The starting design is a 64-residue minibinder against the beta subunit of a ring-hydroxylating dioxygenase from Pseudomonadota.

Target sequence: MRVLKERVEAFLYEEGELADRHAYSEWLALWAEDGRYWLPCNDDDAAPENHVALIYENYTGLEDRVRRLSTGYAHTQSPQTRVVRVIGNIRVAEIGEGLVEAKSVFNITAFRRNVMENFAARVVHHLRPIGGGFKIVRKTVYLVNNDGYMNNMTFLI

Starting design: SRRKILKAMKRFYRENGLPVAVTIWGDGEIKATVRHNDKQTWFYSKDMEELVRRMVKFARKVLQ

Predicted starting complex, target first:
Amino acid sequence: MRVLKERVEAFLYEEGELADRHAYSEWLALWAEDGRYWLPCNDDDAAPENHVALIYENYTGLEDRVRRLSTGYAHTQSPQTRVVRVIGNIRVAEIGEGLVEAKSVFNITAFRRNVMENFAARVVHHLRPIGGGFKIVRKTVYLVNNDGYMNNMTFLI
Amino acid sequence: SRRKILKAMKRFYRENGLPVAVTIWGDGEIKATVRHNDKQTWFYSKDMEELVRRMVKFARKVLQ
Repeated sequence: MRVLKERVEAFLYEEGELADRHAYSEWLALWAEDGRYWLPCNDDDAAPENHVALIYENYTGLEDRVRRLSTGYAHTQSPQTRVVRVIGNIRVAEIGEGLVEAKSVFNITAFRRNVMENFAARVVHHLRPIGGGFKIVRKTVYLVNNDGYMNNMTFLI
Repeated sequence: SRRKILKAMKRFYRENGLPVAVTIWGDGEIKATVRHNDKQTWFYSKDMEELVRRMVKFARKVLQ
């Protein structure tokens, strides 16, 4: 358990640093090809999590998102968002079929066009161990303000 | 407004039964992802009414 937790922590910190550096190709390489990226909507009227969401992407959708974030820095476009995140309160469990579940909290500070914004989320990763590392099979992000939150997305969460 | 976009997505789901996800990008463009079975498609527009019309056209095609 402690060795597994330390390995998961290192992976989460690596993913976070890649996202903060806008290292989109390296970040995408952490994903399994059957992966799912999901930001549910926490609206009082919301249907179950598969009905209306802020983000729901399969692997091809992740490729599209990465491509679009990469092109958002064309010479006439908005400046790249400066991002740092703290990842904490990490809890790790083995969950059938060889998967590992990592629950964590993200606290993200983002700065763009002289505006500083904060994002807080409870995050669940489902990881497939492969060799000495992991692939992301599912990443679920429960933003604190996800009831009608549809902010301008200029970086990876 | 962001509230209006989310309300439109909920209405789309209610009327068509297809799960949807929606993102507003940094340039104001809206991406709507619509799922049918195990497949996804997505639409981009800065005009919410155009976006919804394209989503409804897709829904009619896949639902018969």

All structures and binding outcomes here are computed predictions, not assay results.

The binder's first strand forms backbone hydrogen bonds with target His51, Ala53 and Met153, while its first helix rests on target Val52 and Met150. Its second and third strands face target Tyr56, Glu57 and a helix bearing Asp64, Arg65 and Arg68. Each step mutates the template, the best design so far, which changes only when a variant improves on it.

## Step 1: Second and third strands

Problem: If K31R and W42S are made, does predicted binding suffer?

Solution: Yes, it is predicted to suffer. Binder Arg31 keeps the salt bridges to target Glu57 and Asp64, but Ser42 loses tryptophan's packing against target Thr60, Gly61 and Asp64. Uncovering that helix is the likelier cause.

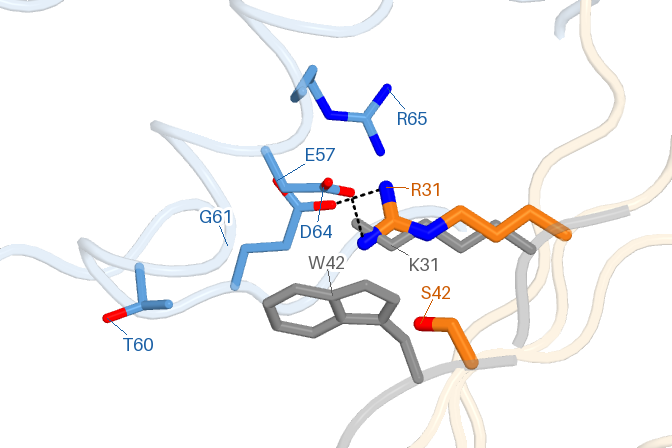
K31R and W42S near target Glu57, Thr60, Gly61 and Asp64, with old side chains gray, new ones orange and target residues blue. Throughout, dashed lines are the polar contacts of just the one model drawn; the text counts only contacts that most of the models share.

## Step 2: Three strands

Problem: Is the A21R, E29D, Q40Y variant preferred over the template?

Solution: No, the template is predicted to bind far better. The variant cannot be placed reliably. Binder Ala21 normally nestles against target Ala53, Ile55 and Tyr56, where a long, charged arginine may fit poorly, though the other mutations could contribute.

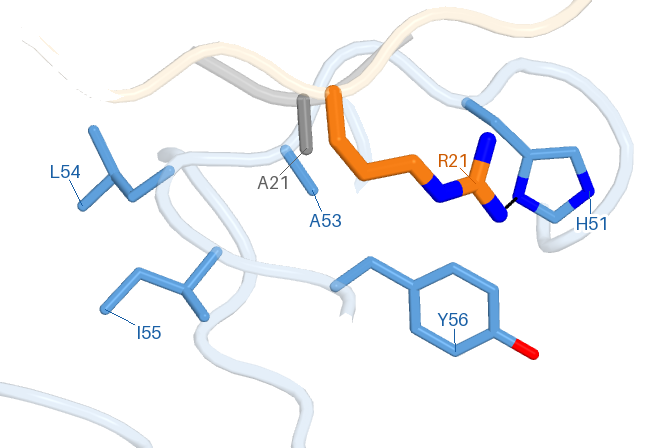
A21R near target Ala53, Ile55 and Tyr56.

## Step 3: First and second strands

Problem: What happens to binding with A21N and T33L?

Solution: It is predicted to fall sharply, with no dependable bound structure. Binder Asn21 may put a polar amide against a nonpolar patch. Binder Thr33 only grazes target Tyr56 and Glu57 in the template, and leucine's separate effect is unknown.

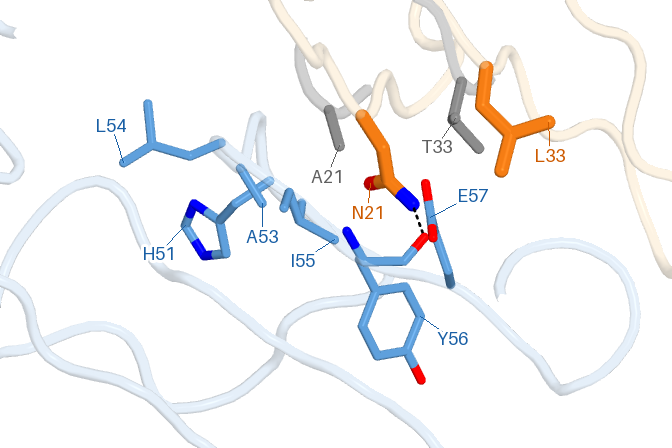
A21N and T33L near target Ala53, Ile55, Tyr56 and Glu57.

## Step 4: Helix, strand and loop

Problem: Is the R2M, A21L, D27N variant worth synthesizing for tighter binding?

Solution: No, predicted binding is far worse, and the binder's placement is uncertain. Leucine is nonpolar but may crowd binder position 21. Neutral Asn27 also cannot keep the binder loop's salt bridge to target Arg68.

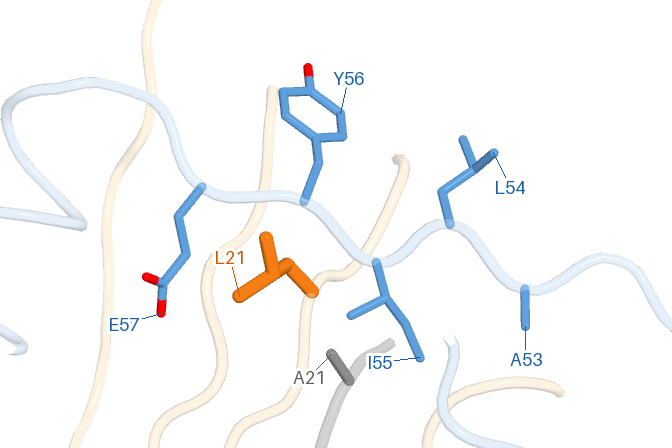
A21L near target Ala53, Ile55 and Tyr56.

## Step 5: Second strand

Problem: Do E29D and T33K improve predicted binding, or are they a liability?

Solution: Together they are a predicted liability. Binder Asp29 still pairs with target Arg68, and Lys33 gains bonds to target Glu57 and the Tyr56 backbone. Losses elsewhere may outweigh these: binder Ile5 and Val22 leave target Met150, and binder Asp27 loses its salt bridge.

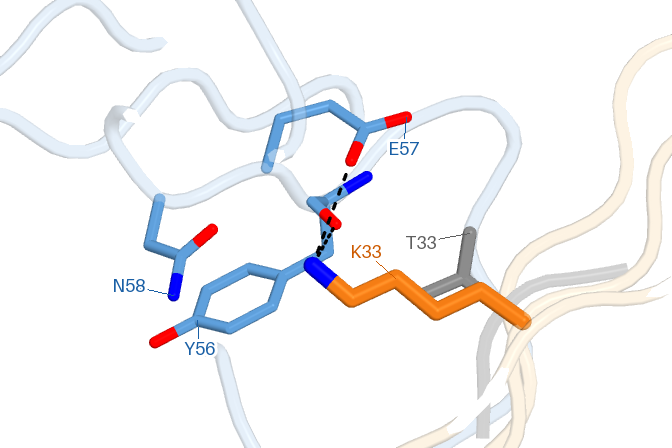
T33K near target Tyr56, Glu57 and Asn58.

## Step 6: Loop and second strand

Problem: If G26K and E29N are made, does predicted binding suffer?

Solution: No, it is expected to hold steady. Binder Lys26 packs against target Thr154 but approaches the like-charged target Arg112, while binder Asn29 gives up a salt bridge to target Arg68. The added packing may offset these electrostatic costs.

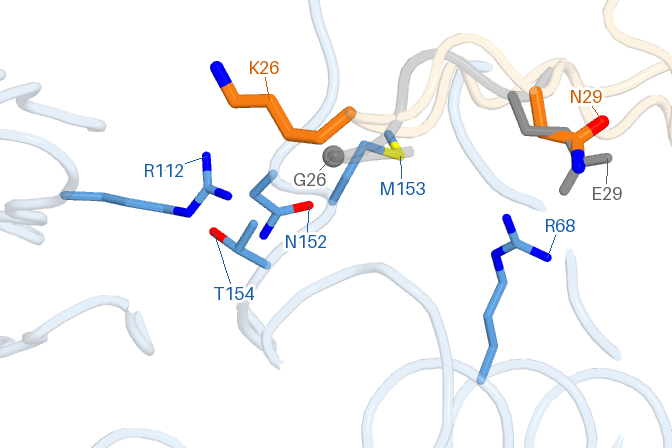
G26K and E29N near target Arg68, Arg112 and Thr154.

## Step 7: Helix and third strand

Problem: Is the R2V, Q40S variant preferred over the template?

Solution: No, the template is predicted to bind better. Binder position 2 shifts from target Met150 to Asn151, and binder Ile5 also leaves Met150. The binder's short Ser40 loses glutamine's packing and its hydrogen bond to the target Asn58 backbone. Both replacements may lack reach.

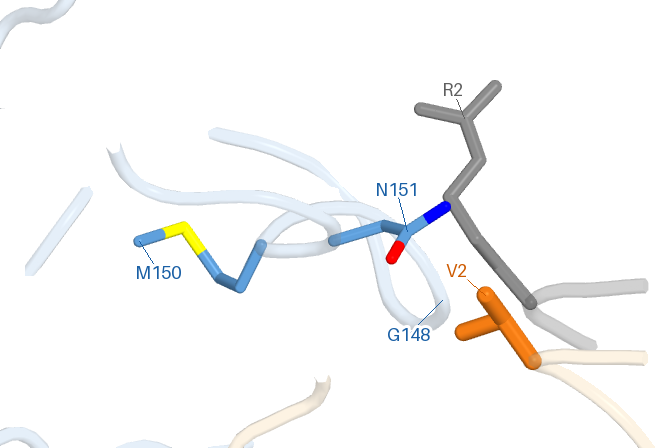
R2V near target Gly148, Met150 and Asn151.

## Step 8: Helix and two strands

Problem: What happens to binding with K10R, A21S and Y44F?

Solution: It is predicted to go down. Binder Arg10 trades packing against target Val52 for a salt bridge to target Asp43, and binder Ser21 loses target Tyr56. Lacking a hydroxyl, binder Phe44 cannot hydrogen-bond to target Asp64. Any of these could matter.

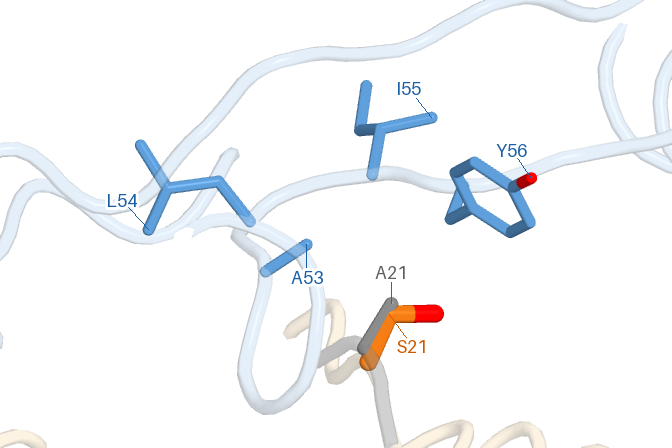
A21S near target Ala53, Ile55 and Tyr56.

## Step 9: Helix and first strand

Problem: Is the I5H, A21Q, I24M variant worth synthesizing for tighter binding?

Solution: No, it is expected to bind worse. Binder His5 and Met24 both lose isoleucine's packing against target Met150, a plausible cause. Binder Gln21 keeps alanine's partners, so size alone does not explain the earlier results involving that position.

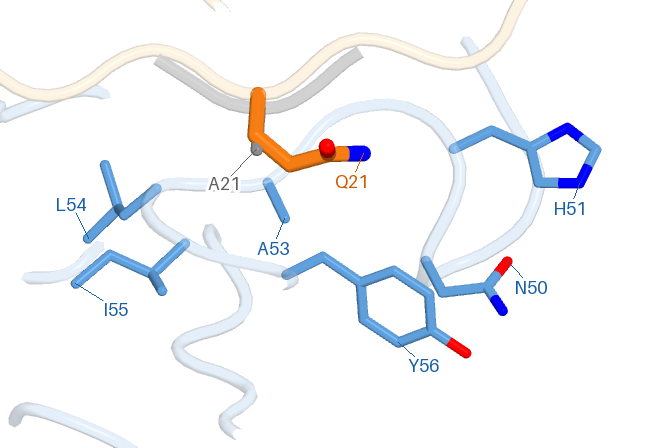
A21Q near target Ala53, Ile55 and Tyr56.

## Step 10: Helix and loop

Problem: Do R2V, M9Q and P19T improve predicted binding, or are they a liability?

Solution: They are a predicted liability. Binder Val2 and Gln9 let go of target Met150 and Val52, respectively, while binder position 19 moves from target Asn50 to Tyr56. New hydrogen bonds elsewhere apparently cannot replace the helix's nonpolar packing.

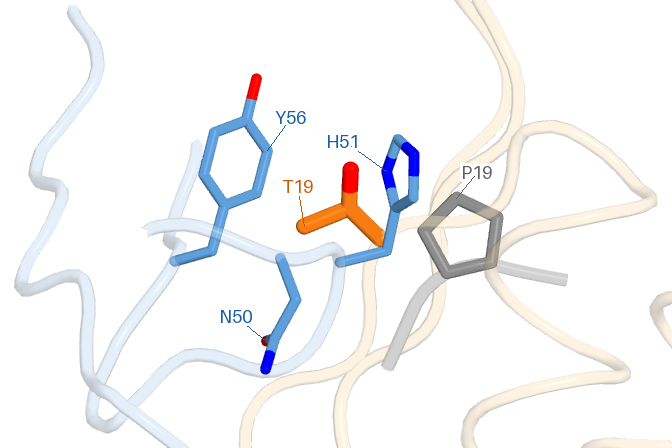
P19T near target Asn50, His51 and Tyr56.

## Step 11: First and second strands

Problem: If I24M and T33I are made, does predicted binding suffer?

Solution: Yes, modelled binding suffers. Binder Met24 keeps the backbone bond to target Met153 but lies against target Asn152 instead of Met150. Binder Ile33 sets a nonpolar group against charged target Glu57. Either could be the poorer match.

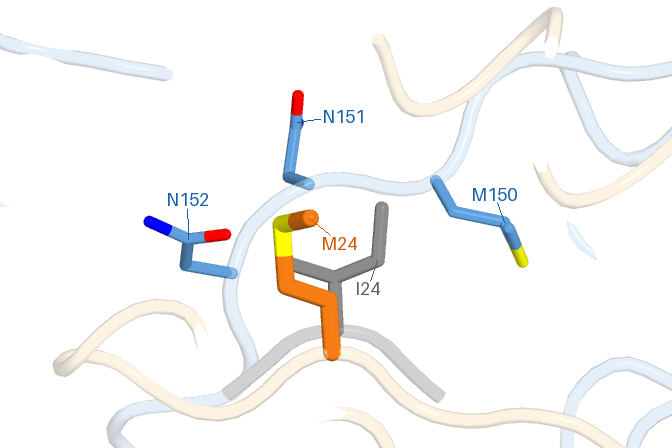
I24M near target Met150, Asn151 and Asn152.

## Step 12: Helix and first strand

Problem: Is the R2F, V22A variant preferred over the template?

Solution: Yes, it is predicted to bind better and becomes the template. Binder Phe2 keeps target Met150 and adds target Leu54 and Gly148, a surface suited to an aromatic ring. Binder Ala22 leaves Met150 but gains a backbone bond to Leu54. The smaller residue may make room for the larger, though neither is tested alone.

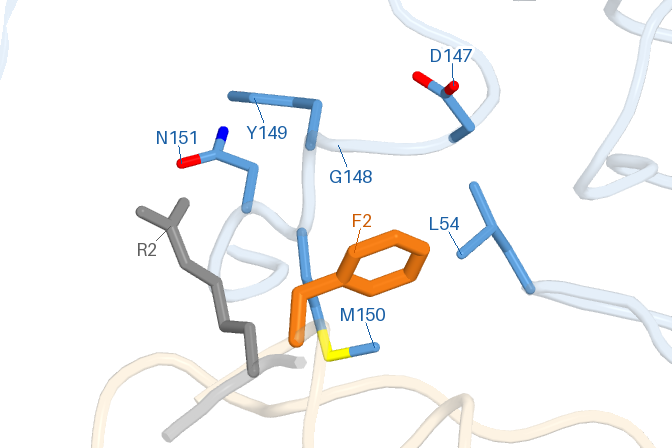
R2F near target Leu54, Gly148 and Met150.

## Step 13: First and second strands

Problem: What happens to binding with I24Q and R35V?

Solution: It is predicted to go up, and both mutations carry forward. Binder Gln24 keeps the template's contacts with target Asn152 and Met153, and binder Val35 stays on target Tyr56, so their own contacts explain little. Binder Trp25 newly reaches target Thr154 and Phe155, which may help.

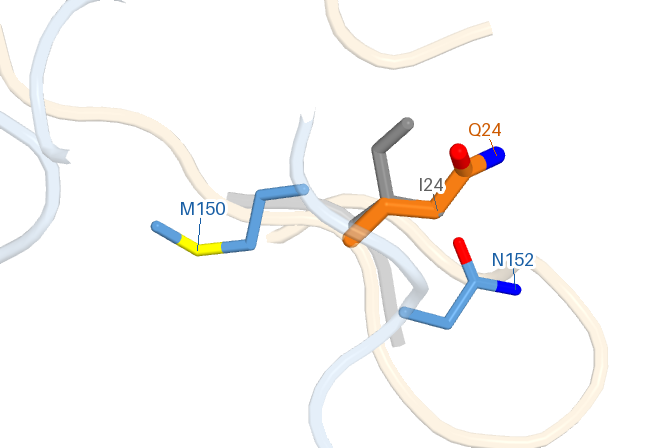
I24Q near target Met150 and Asn152.

## Step 14: Helix and two strands

Problem: Is the K10F, W25F, Q40L variant worth synthesizing for tighter binding?

Solution: Likely yes: predicted binding improves, making it the template. Binder Phe10 offers target Val52 a nonpolar ring, and binder Leu40 trades hydrogen bonds for packing against target Tyr56. Binder Phe25 leaves target Met153, Thr154 and Phe155, keeps Arg65 and Leu69, and adds Arg68. Binder Thr23 and Asp27 regain bonds to those two arginines that were lost in step 12. The credit may be shared.

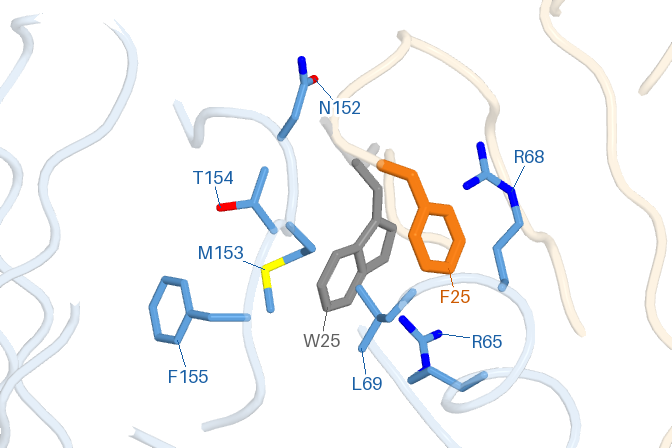
W25F near target Arg65, Arg68, Leu69 and Asn152.

## Step 15: Helix and two strands

Problem: Do L6Y, F25I and E29K improve predicted binding, or are they a liability?

Solution: They are a large predicted liability. Binder Tyr6 settles onto target Cys41 and Val52, but binder Ile25 loses target Arg65 and Leu69. Reversing the charge at binder position 29 removes its salt bridge to target Arg68. Step 6 tolerates that loss, so the missing ring or charge repulsion may matter more.

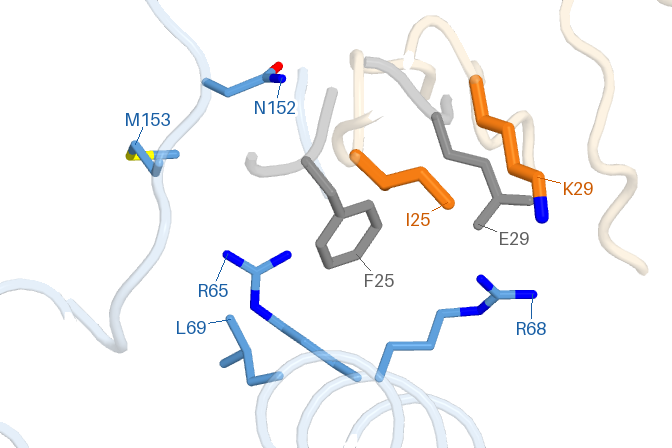
F25I and E29K near target Arg65, Arg68 and Leu69.

## Step 16: First and third strands

Problem: If A22L and Y44W are made, does predicted binding suffer?

Solution: Yes, it is predicted to suffer greatly, and no reliable complex emerges. Binder Leu22 may crowd the strand pairing with target Ala53 and Leu54, while binder Trp44 lacks the hydroxyl that bonds to target Asp64.

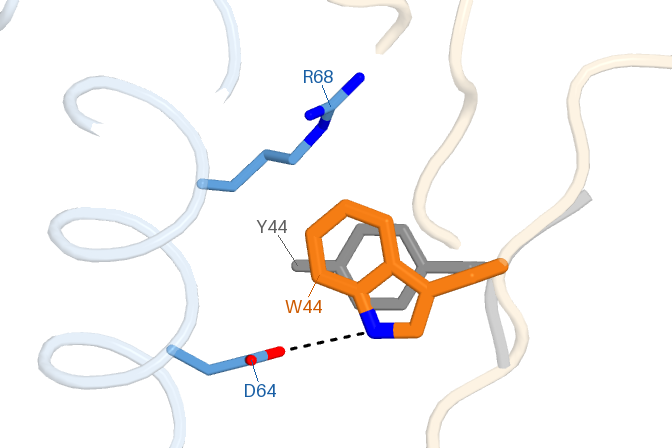
Y44W near target Asp64 and Arg68.

## What the predictions favor

The best design comes from step 14 and carries R2F, K10F, V22A, I24Q, W25F, R35V and Q40L. It has a confidently modelled interface and is predicted to bind far better than the start.

Final design: SFRKILKAMFRFYRENGLPVAATQFGDGEIKATVVHNDKLTWFYSKDMEELVRRMVKFARKVLQ

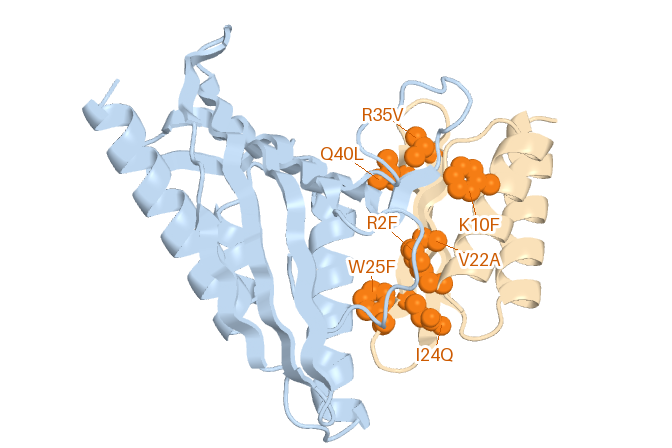
The final complex, with the target pale blue, the binder pale orange and side chains that differ from the start as orange spheres.

The predictions favor a binder strand at positions 20 to 24 that pairs with the target backbone, with alanine at 21 and 22. Around it, they favor phenylalanine at binder position 2 against target Leu54 and Met150, at 10 against target Val52, and at 25 against target Arg65, Arg68 and Leu69. Nonpolar binder Val35 and Leu40 cover target Tyr56.

Along the target helix, the favored binder keeps aromatic Trp42 and Tyr44, a positive residue at 31 near target Asp64, and acidic residues at 27 and 29 near target Arg68, though the charge at 29 appears dispensable.

Because every step combines mutations, the cautions are inferences: avoid replacing binder Ala21, putting a bulky residue at 22 or a positive one at 29, removing the rings at 25 and 42, or uncovering target Val52 and Met150.